The starting design was an antibody Fv that sat against the strands and neighboring loops of a paraflagellar rod component from Euglenozoa. Nothing was measured: all structures and effects on binding were predicted by a model.

Target: MPNLCASATFNPPVITILGSALREETIKVMEQRIPASVSTSSSPSKEPIKFLFYPNPDHWRMELSQHFCNDLHKSAVFLAIIEALEGEGWNLRASNSTRDNDSGKETTKLFFARNP

Starting design: VH: QVQLVQSGAEVKKPGASVKVSCKASGYTLRFLLAHWVRQAPGQGLEWMGRIIIDRGDTKYAPRLQDRVTMTRDTSTSTVYMELSSLRSEDTAVYYCARSSFENELYWGQGTTVTVSS VL: DVVMTQSPLSLPVTLGQPASISCKSSQSLLNEFGRNKLNWFQQRPGQSPRRLIYWASTRDSGVPDRFSGSGSGTDFTLKISRVEAEDVGVYYCMQSYSDLHTFGQGTRLEIK

Structure prediction before any mutation:
Amino acid sequence: MPNLCASATFNPPVITILGSALREETIKVMEQRIPASVSTSSSPSKEPIKFLFYPNPDHWRMELSQHFCNDLHKSAVFLAIIEALEGEGWNLRASNSTRDNDSGKETTKLFFARNP
Amino acid sequence: QVQLVQSGAEVKKPGASVKVSCKASGYTLRFLLAHWVRQAPGQGLEWMGRIIIDRGDTKYAPRLQDRVTMTRDTSTSTVYMELSSLRSEDTAVYYCARSSFENELYWGQGTTVTVSS
Amino acid sequence: DVVMTQSPLSLPVTLGQPASISCKSSQSLLNEFGRNKLNWFQQRPGQSPRRLIYWASTRDSGVPDRFSGSGSGTDFTLKISRVEAEDVGVYYCMQSYSDLHTFGQGTRLEIK
Repeated sequence: MPNLCASATFNPPVITILGSALREETIKVMEQRIPASVSTSSSPSKEPIKFLFYPNPDHWRMELSQHFCNDLHKSAVFLAIIEALEGEGWNLRASNSTRDNDSGKETTKLFFARNP
Repeated sequence: QVQLVQSGAEVKKPGASVKVSCKASGYTLRFLLAHWVRQAPGQGLEWMGRIIIDRGDTKYAPRLQDRVTMTRDTSTSTVYMELSSLRSEDTAVYYCARSSFENELYWGQGTTVTVSS
Repeated sequence: DVVMTQSPLSLPVTLGQPASISCKSSQSLLNEFGRNKLNWFQQRPGQSPRRLIYWASTRDSGVPDRFSGSGSGTDFTLKISRVEAEDVGVYYCMQSYSDLHTFGQGTRLEIK
């Protein structure tokens, strides 16, 4: 049974997706909706924010290094992730939040499973 | 169906360069990695390097690092391997292998490169 | 570089009998997530390589269950429970723990 973990660390926002490959459309939906959840306006020539692949271990990573999320922004980011993954048949099973004492950064992990 | 189609066989003289292409079709996932592996006649497999497609980041086997270049064109779903300063010992079948994550791996049909005077 | 050493290099086998191929790495292939980054490939005469096993013991899609992988750390084994005529070819282990992947020398499996 395949499993996937989507992780969001704040601030600035860093999103990682570990455990399984995703369809191109699902990645594109998240690339559109996640930045939109935290921006009311942007630089006229701002480049699209994308998930990039990193190996060892294989994962996707998106950085929104010029953004700062308040609690509503964080909720909007989580909803964007959940809705995109549910659209590909991934069901949310558990969540966990931690705070790093040294940096003060908050990380929320969302654990998904997919029925074959 | 996912298919990886490589460019056709090449005959080259020593000192020349060769560029082999590998085009993907029928793939619904974003390709993440492409590897190139070669095999000289009667010999084992030799890993040449890989490219991380969305970042263009490359890593090459140390024996080949001065002569190999890997590139990609994401708009055509094609990756390339170029080997310069060819020698007779570069005669081999050149394979591309492309993946999304470790659990998905696809191979091209191979491209024969013959280097002779 | 991570050195991969296979034994035997030549393996004559009677049809229907088991076969076993050893692969040893110069360093542990067990990563921080409990995965042994060891792969097994089969190459039939005149064909492209085909992956049989990844993560030391996980069969790739479409691979018959007579093929099994085992081992951890530095010592790995590929087993074929009953060799068939179609299994003739060369078998390679390959480590993907390092970003600089390396293959073993290959083991030629033949029917005697």

Residues are numbered sequentially along each chain. The heavy chain made most of the contacts. Heavy-chain Leu32, Leu33, Ile52 and Phe101 gathered around target Phe53, whose backbone formed hydrogen bonds with heavy-chain Asp54 and Arg55. Heavy-chain Arg30 lay against target Glu24 and Trp60 and paired with target Glu31, while light-chain Phe33 rested on target Pro57.

## Round 1: heavy-chain 54

Heavy-chain Asp54→Leu was predicted to diminish binding. In CDR-H2, the aspartate had touched target Leu52 and hydrogen-bonded to the backbone of target Phe53. With leucine, the model could not place the antibody reliably, leaving no new contacts to interpret. An exposed strand backbone may suit a polar neighbor better than a hydrocarbon. The starting design remained the running best.

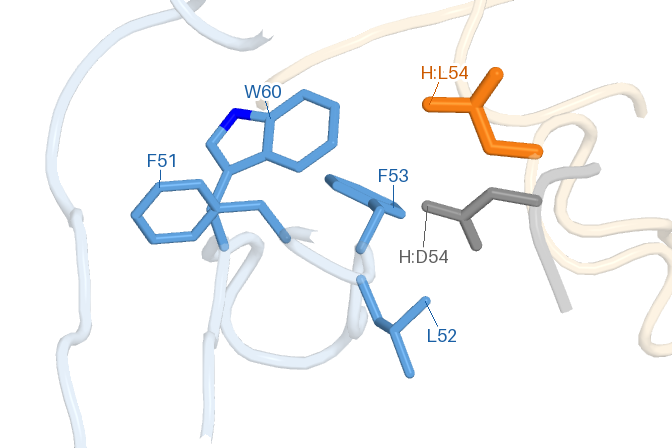
Heavy-chain Asp54→Leu, with the old side chain in gray, the new one in orange, and target Phe51, Leu52, Phe53 and Trp60 in blue. In every panel, a dashed line is a polar contact in that particular model; the description keeps to bonds found in a majority of the models.

## Round 2: light-chain 31

Computed binding went up with light-chain Asn31→Arg. The asparagine, in CDR-L1, had made no consistent contact, whereas arginine just reached target Asn56. Nearby, light-chain Phe33 gained packing against target Leu18. The longer side chain may have helped this loop engage the target, and the variant became the running best.

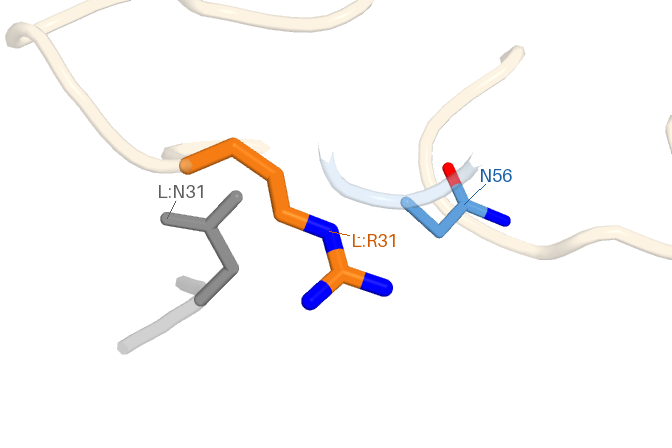
Light-chain Asn31→Arg beside target Asn56.

## Round 3: heavy-chain 30

Heavy-chain Arg30→Thr left predicted binding about the same and was not kept. The CDR-H1 arginine had packed against target Glu24, with a backbone hydrogen bond, and formed a salt bridge to target Glu31, but it also lay near the positive charge of target Lys50. Threonine only grazed target Glu24. Elsewhere, light-chain Tyr97 gained a backbone hydrogen bond to target Asn56, and heavy-chain Arg55 lost its packing on target Leu52. The gains and losses may have cancelled.

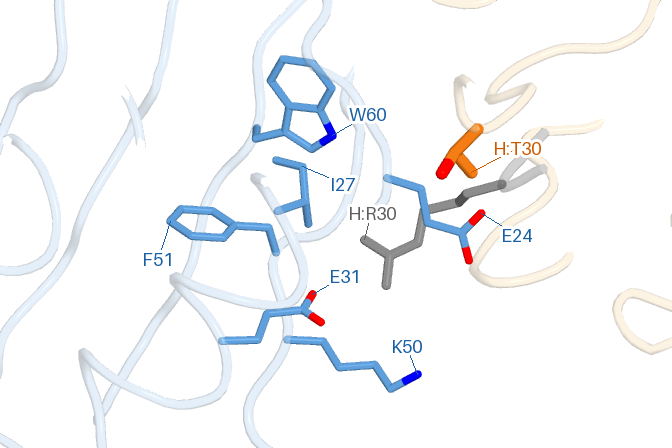
Heavy-chain Arg30→Thr with target residues including Glu24, Glu31 and Lys50.

## Round 4: heavy-chain 52 and 54

With heavy-chain Ile52→Val and Asp54→Gln together, the modelled interaction got much stronger. Valine, one carbon smaller than isoleucine, still lay against target Pro55. Glutamine kept the contact with target Leu52 and hydrogen-bonded to the backbone of target Phe51 and Phe53. Its amide can both donate and accept hydrogen bonds, which plausibly suited this stretch of backbone.

Heavy-chain Leu33 also gained contact with target Pro55, while target Asn56 acquired a hydrogen bond from light-chain Arg31 and packing from light-chain Asp99. Neither change was tested alone, so the credit belonged to the pair. Both entered the running best.

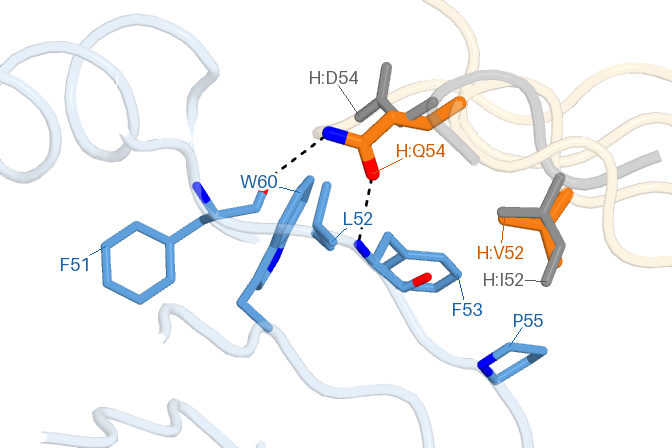
Heavy-chain Ile52→Val and Asp54→Gln with target Phe51, Leu52, Phe53, Pro55 and Trp60.

## Round 5: light-chain 97

Light-chain Tyr97→Ser was computed to be unfavorable and was dropped. Both side chains at this CDR-L3 position only brushed target Asn56, so the contacts did not explain the result. The ring may have supported the surrounding antibody loops.

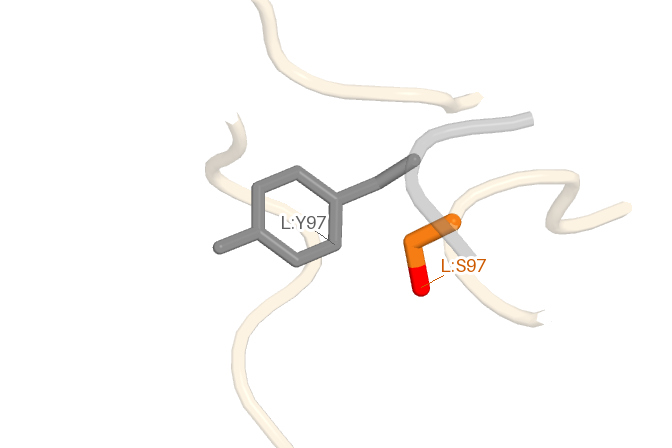
Light-chain Tyr97→Ser, with no target residue near enough to be drawn.

## Round 6: light-chain 99

Computed binding held roughly steady with light-chain Asp99→Tyr. The CDR-L3 aspartate had packed against target Asn56. Tyrosine touched that residue only lightly, and the hydrogen bond to it from light-chain Arg31 disappeared. The contacts did not show what offset these losses. The running best kept its aspartate.

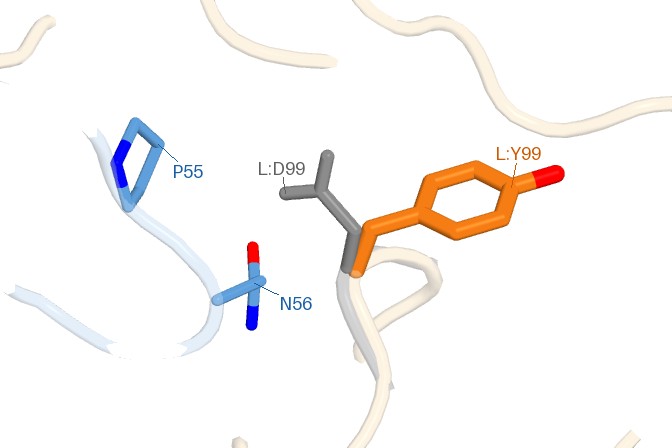
Light-chain Asp99→Tyr near target Pro55 and Asn56.

## Round 7: heavy-chain 30

Heavy-chain Arg30→Lys was predicted to boost binding and was carried forward. In the running best, the arginine had by now only skimmed target Glu24 and Lys28, and lysine skimmed Glu24 alone. Keeping a positive charge near the target's glutamate while withdrawing from its lysine may have helped, although such faint contacts were thin evidence.

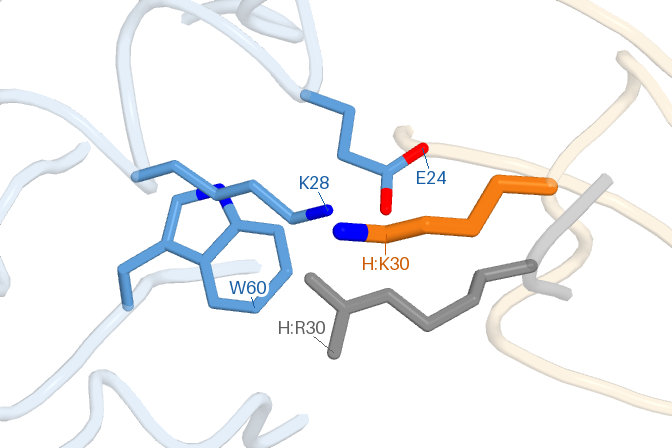
Heavy-chain Arg30→Lys with target Glu24, Lys28 and Trp60.

## Round 8: heavy-chain 52 and 100

Heavy-chain Val52→Gly and Ser100→Trp made the design far less likely to bind, by the model. Glycine, having no side chain, gave up the packing on target Pro55. In CDR-H3, where serine had made no lasting contact, tryptophan lay against target Glu24 and Trp60 and hydrogen-bonded to the backbone of target Leu22. Meanwhile, light-chain Phe33 lost target Pro2, Asn3 and Leu4.

The gap left by glycine, the bulk of tryptophan, or both could have been responsible. New contacts at one site did not guarantee a better interface overall, and neither change was kept.

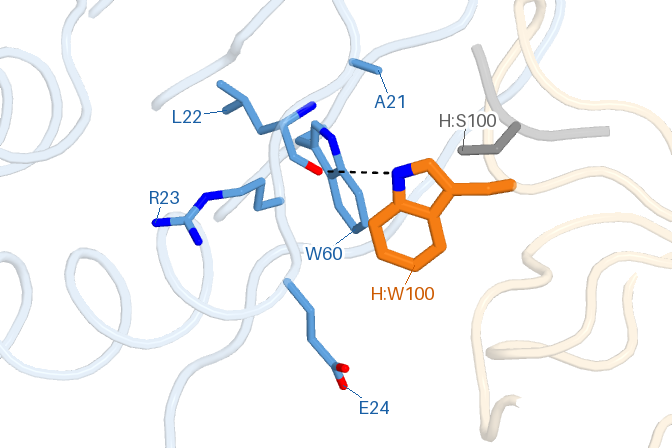
Heavy-chain Ser100→Trp with target Ala21, Leu22, Arg23, Glu24 and Trp60.

## Round 9: light-chain 31

The modelled interaction got weaker with light-chain Arg31→Thr. Arginine had packed against target Asn56 and hydrogen-bonded to it, while threonine found no steady partner. Like the original asparagine, it was probably too short. CDR-H3 was affected too: heavy-chain Phe101 traded target Ser20, Ala21 and Phe53 for Glu24, and heavy-chain Glu102 met target Arg23. The running best retained arginine.

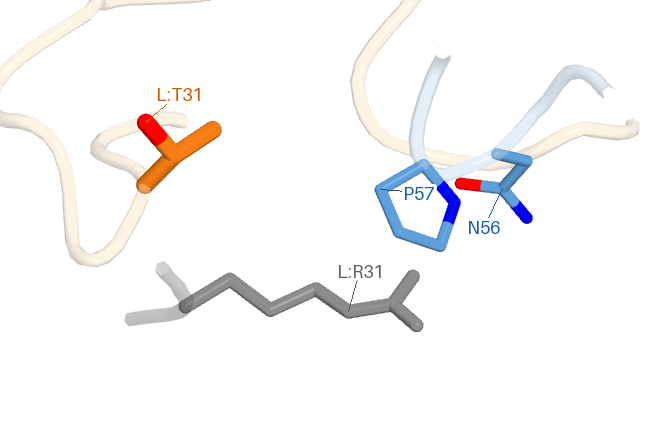
Light-chain Arg31→Thr beside target Asn56 and Pro57.

## Round 10: heavy-chain 101

Heavy-chain Phe101→Gln sent computed binding sharply down. The phenylalanine had nestled among target Ser20, Ala21, Phe53, Asp58, His59 and Trp60. Glutamine instead lay against target Glu24 and hydrogen-bonded to its backbone, and light-chain Phe33 lost target Pro2. A flexible polar side chain was probably a poor substitute for a flat hydrophobic ring in this partly aromatic site. Phenylalanine stayed.

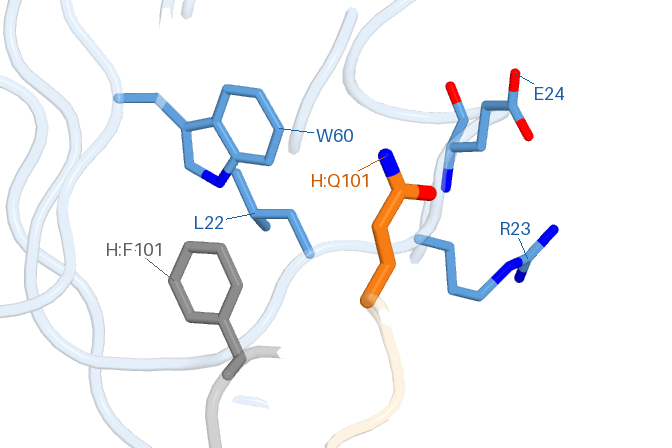
Heavy-chain Phe101→Gln near target Leu22, Arg23, Glu24 and Trp60, with the old binder overlaid on the new pose.

## Round 11: light-chain 99

Light-chain Asp99→Ser was computed to be strongly unfavorable and was set aside. In the running best, aspartate packed against target Asn56 and shared a backbone hydrogen bond with it. Serine made only glancing contact there, and light-chain Phe33 lost target Pro2. Because tyrosine had loosened the same contact at little cost in an earlier background, the loss at target Asn56 seemed an incomplete explanation.

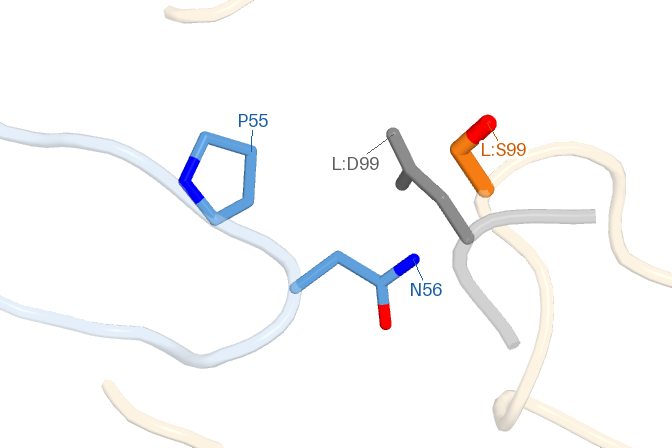
Light-chain Asp99→Ser near target Pro55 and Asn56.

## Round 12: heavy-chain 101 and light-chain 31

Combining heavy-chain Phe101→Tyr with light-chain Arg31→Thr was predicted to diminish binding. Of phenylalanine's partners, tyrosine kept only target Trp60, and it now lay against target Arg23 and Glu24. Threonine again lost target Asn56. Heavy-chain Glu102 picked up target Arg23, while light-chain Phe33 parted from target Pro2 and Gly19.

Threonine alone had already been unfavorable and had produced a similar shift, so the effect of tyrosine's added hydroxyl could not be separated out. The running best was unchanged.

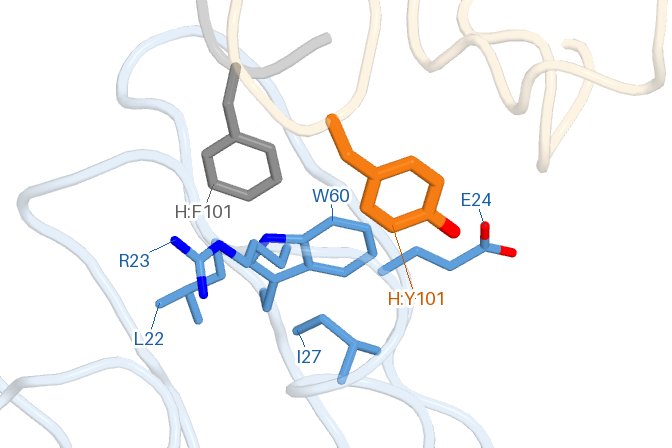
Heavy-chain Phe101→Tyr near target residues including Arg23, Glu24 and Trp60, with the old binder overlaid on the new pose.

## Round 13: heavy-chain 52

With heavy-chain Val52→Trp, the model rated the design much less likely to bind. Valine had fitted against target Pro55, but the tryptophan variant had no dependable placement on the target. The large indole probably needed more room than a site that had accommodated valine and isoleucine could offer. Valine was retained.

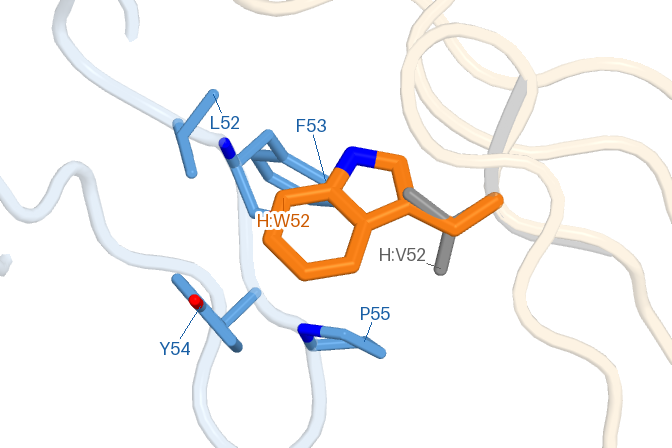
Heavy-chain Val52→Trp near target Leu52, Phe53, Tyr54 and Pro55, with the variant overlaid on the earlier design's pose.

## Round 14: heavy-chain 101 and 102

The modelled interaction got far weaker after heavy-chain Phe101→Trp and Glu102→Lys. Tryptophan sat against target Leu22, Arg23 and Glu24, outside the site phenylalanine had filled. Glutamate had lightly touched target Asp58, whereas lysine grazed target Ala21. Light-chain Phe33 lost target Pro2 and Leu4, and light-chain Arg35 lost its hydrogen bond to the backbone of target Gly19.

Removing a negative charge near an aspartate would ordinarily relieve repulsion, but no net benefit appeared. The larger ring may not have fitted, although neither change was isolated. Both were discarded.

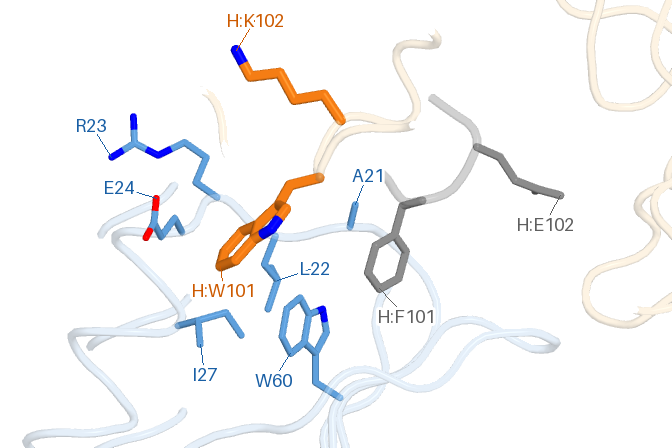
Heavy-chain Phe101→Trp and Glu102→Lys near target residues including Ala21, Leu22, Arg23 and Glu24, with the old binder overlaid on the new pose.

## Round 15: light-chain 99

Light-chain Asp99→Leu was predicted to diminish binding greatly and was not adopted. Leucine preserved aspartate's packing against target Asn56 but lacked the backbone hydrogen bond. Taken with the serine and tyrosine variants, this suggested that neither size nor polarity alone governed the position, and the contacts did not settle what did.

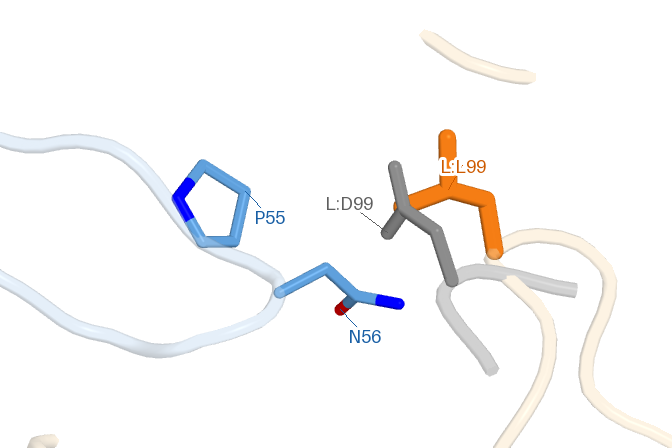
Light-chain Asp99→Leu near target Pro55 and Asn56.

## The final design

The best design overall was the one from round 7, carrying heavy-chain Arg30→Lys, Ile52→Val and Asp54→Gln, and light-chain Asn31→Arg. Its computed binding was far above that of the start, and its interface was predicted with confidence.

Final design: VH: QVQLVQSGAEVKKPGASVKVSCKASGYTLKFLLAHWVRQAPGQGLEWMGRIVIQRGDTKYAPRLQDRVTMTRDTSTSTVYMELSSLRSEDTAVYYCARSSFENELYWGQGTTVTVSS VL: DVVMTQSPLSLPVTLGQPASISCKSSQSLLREFGRNKLNWFQQRPGQSPRRLIYWASTRDSGVPDRFSGSGSGTDFTLKISRVEAEDVGVYYCMQSYSDLHTFGQGTRLEIK

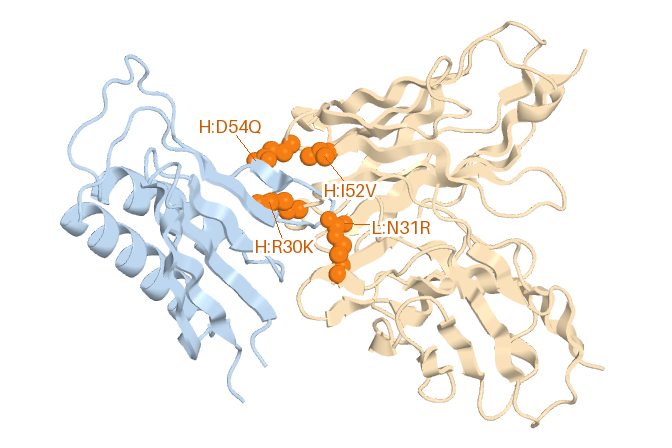
The whole final complex, with the target in pale blue, the binder in pale orange, and side chains that differ from the start as orange spheres.

## What the predictions favored

The predictions favored a hydrophobic center around target Phe53 and Trp60, supplied by heavy-chain Leu32, Leu33 and Phe101. Beside it, they preferred compact heavy-chain Val52 on target Pro55 paired with the amide of heavy-chain Gln54, which joined heavy-chain Arg55 in bonding to the target's backbone. At the rim, lysine did best among the residues tried at heavy-chain 30.

At target Asn56, they favored the long hydrogen-bond donor light-chain Arg31, together with light-chain Asp99 and Tyr97. Light-chain Glu32, Phe33 and Arg35 extended the interface over target Leu18, Gly19 and the target's N-terminal residues.

They argued against leucine at heavy-chain 54, tryptophan at heavy-chain 52, glutamine at heavy-chain 101, short side chains at light-chain 31, serine at light-chain 97, and serine or leucine at light-chain 99. Every variant in which CDR-H3 gained contacts along target Leu22 to Glu24 also lost contacts elsewhere and was predicted to bind less well.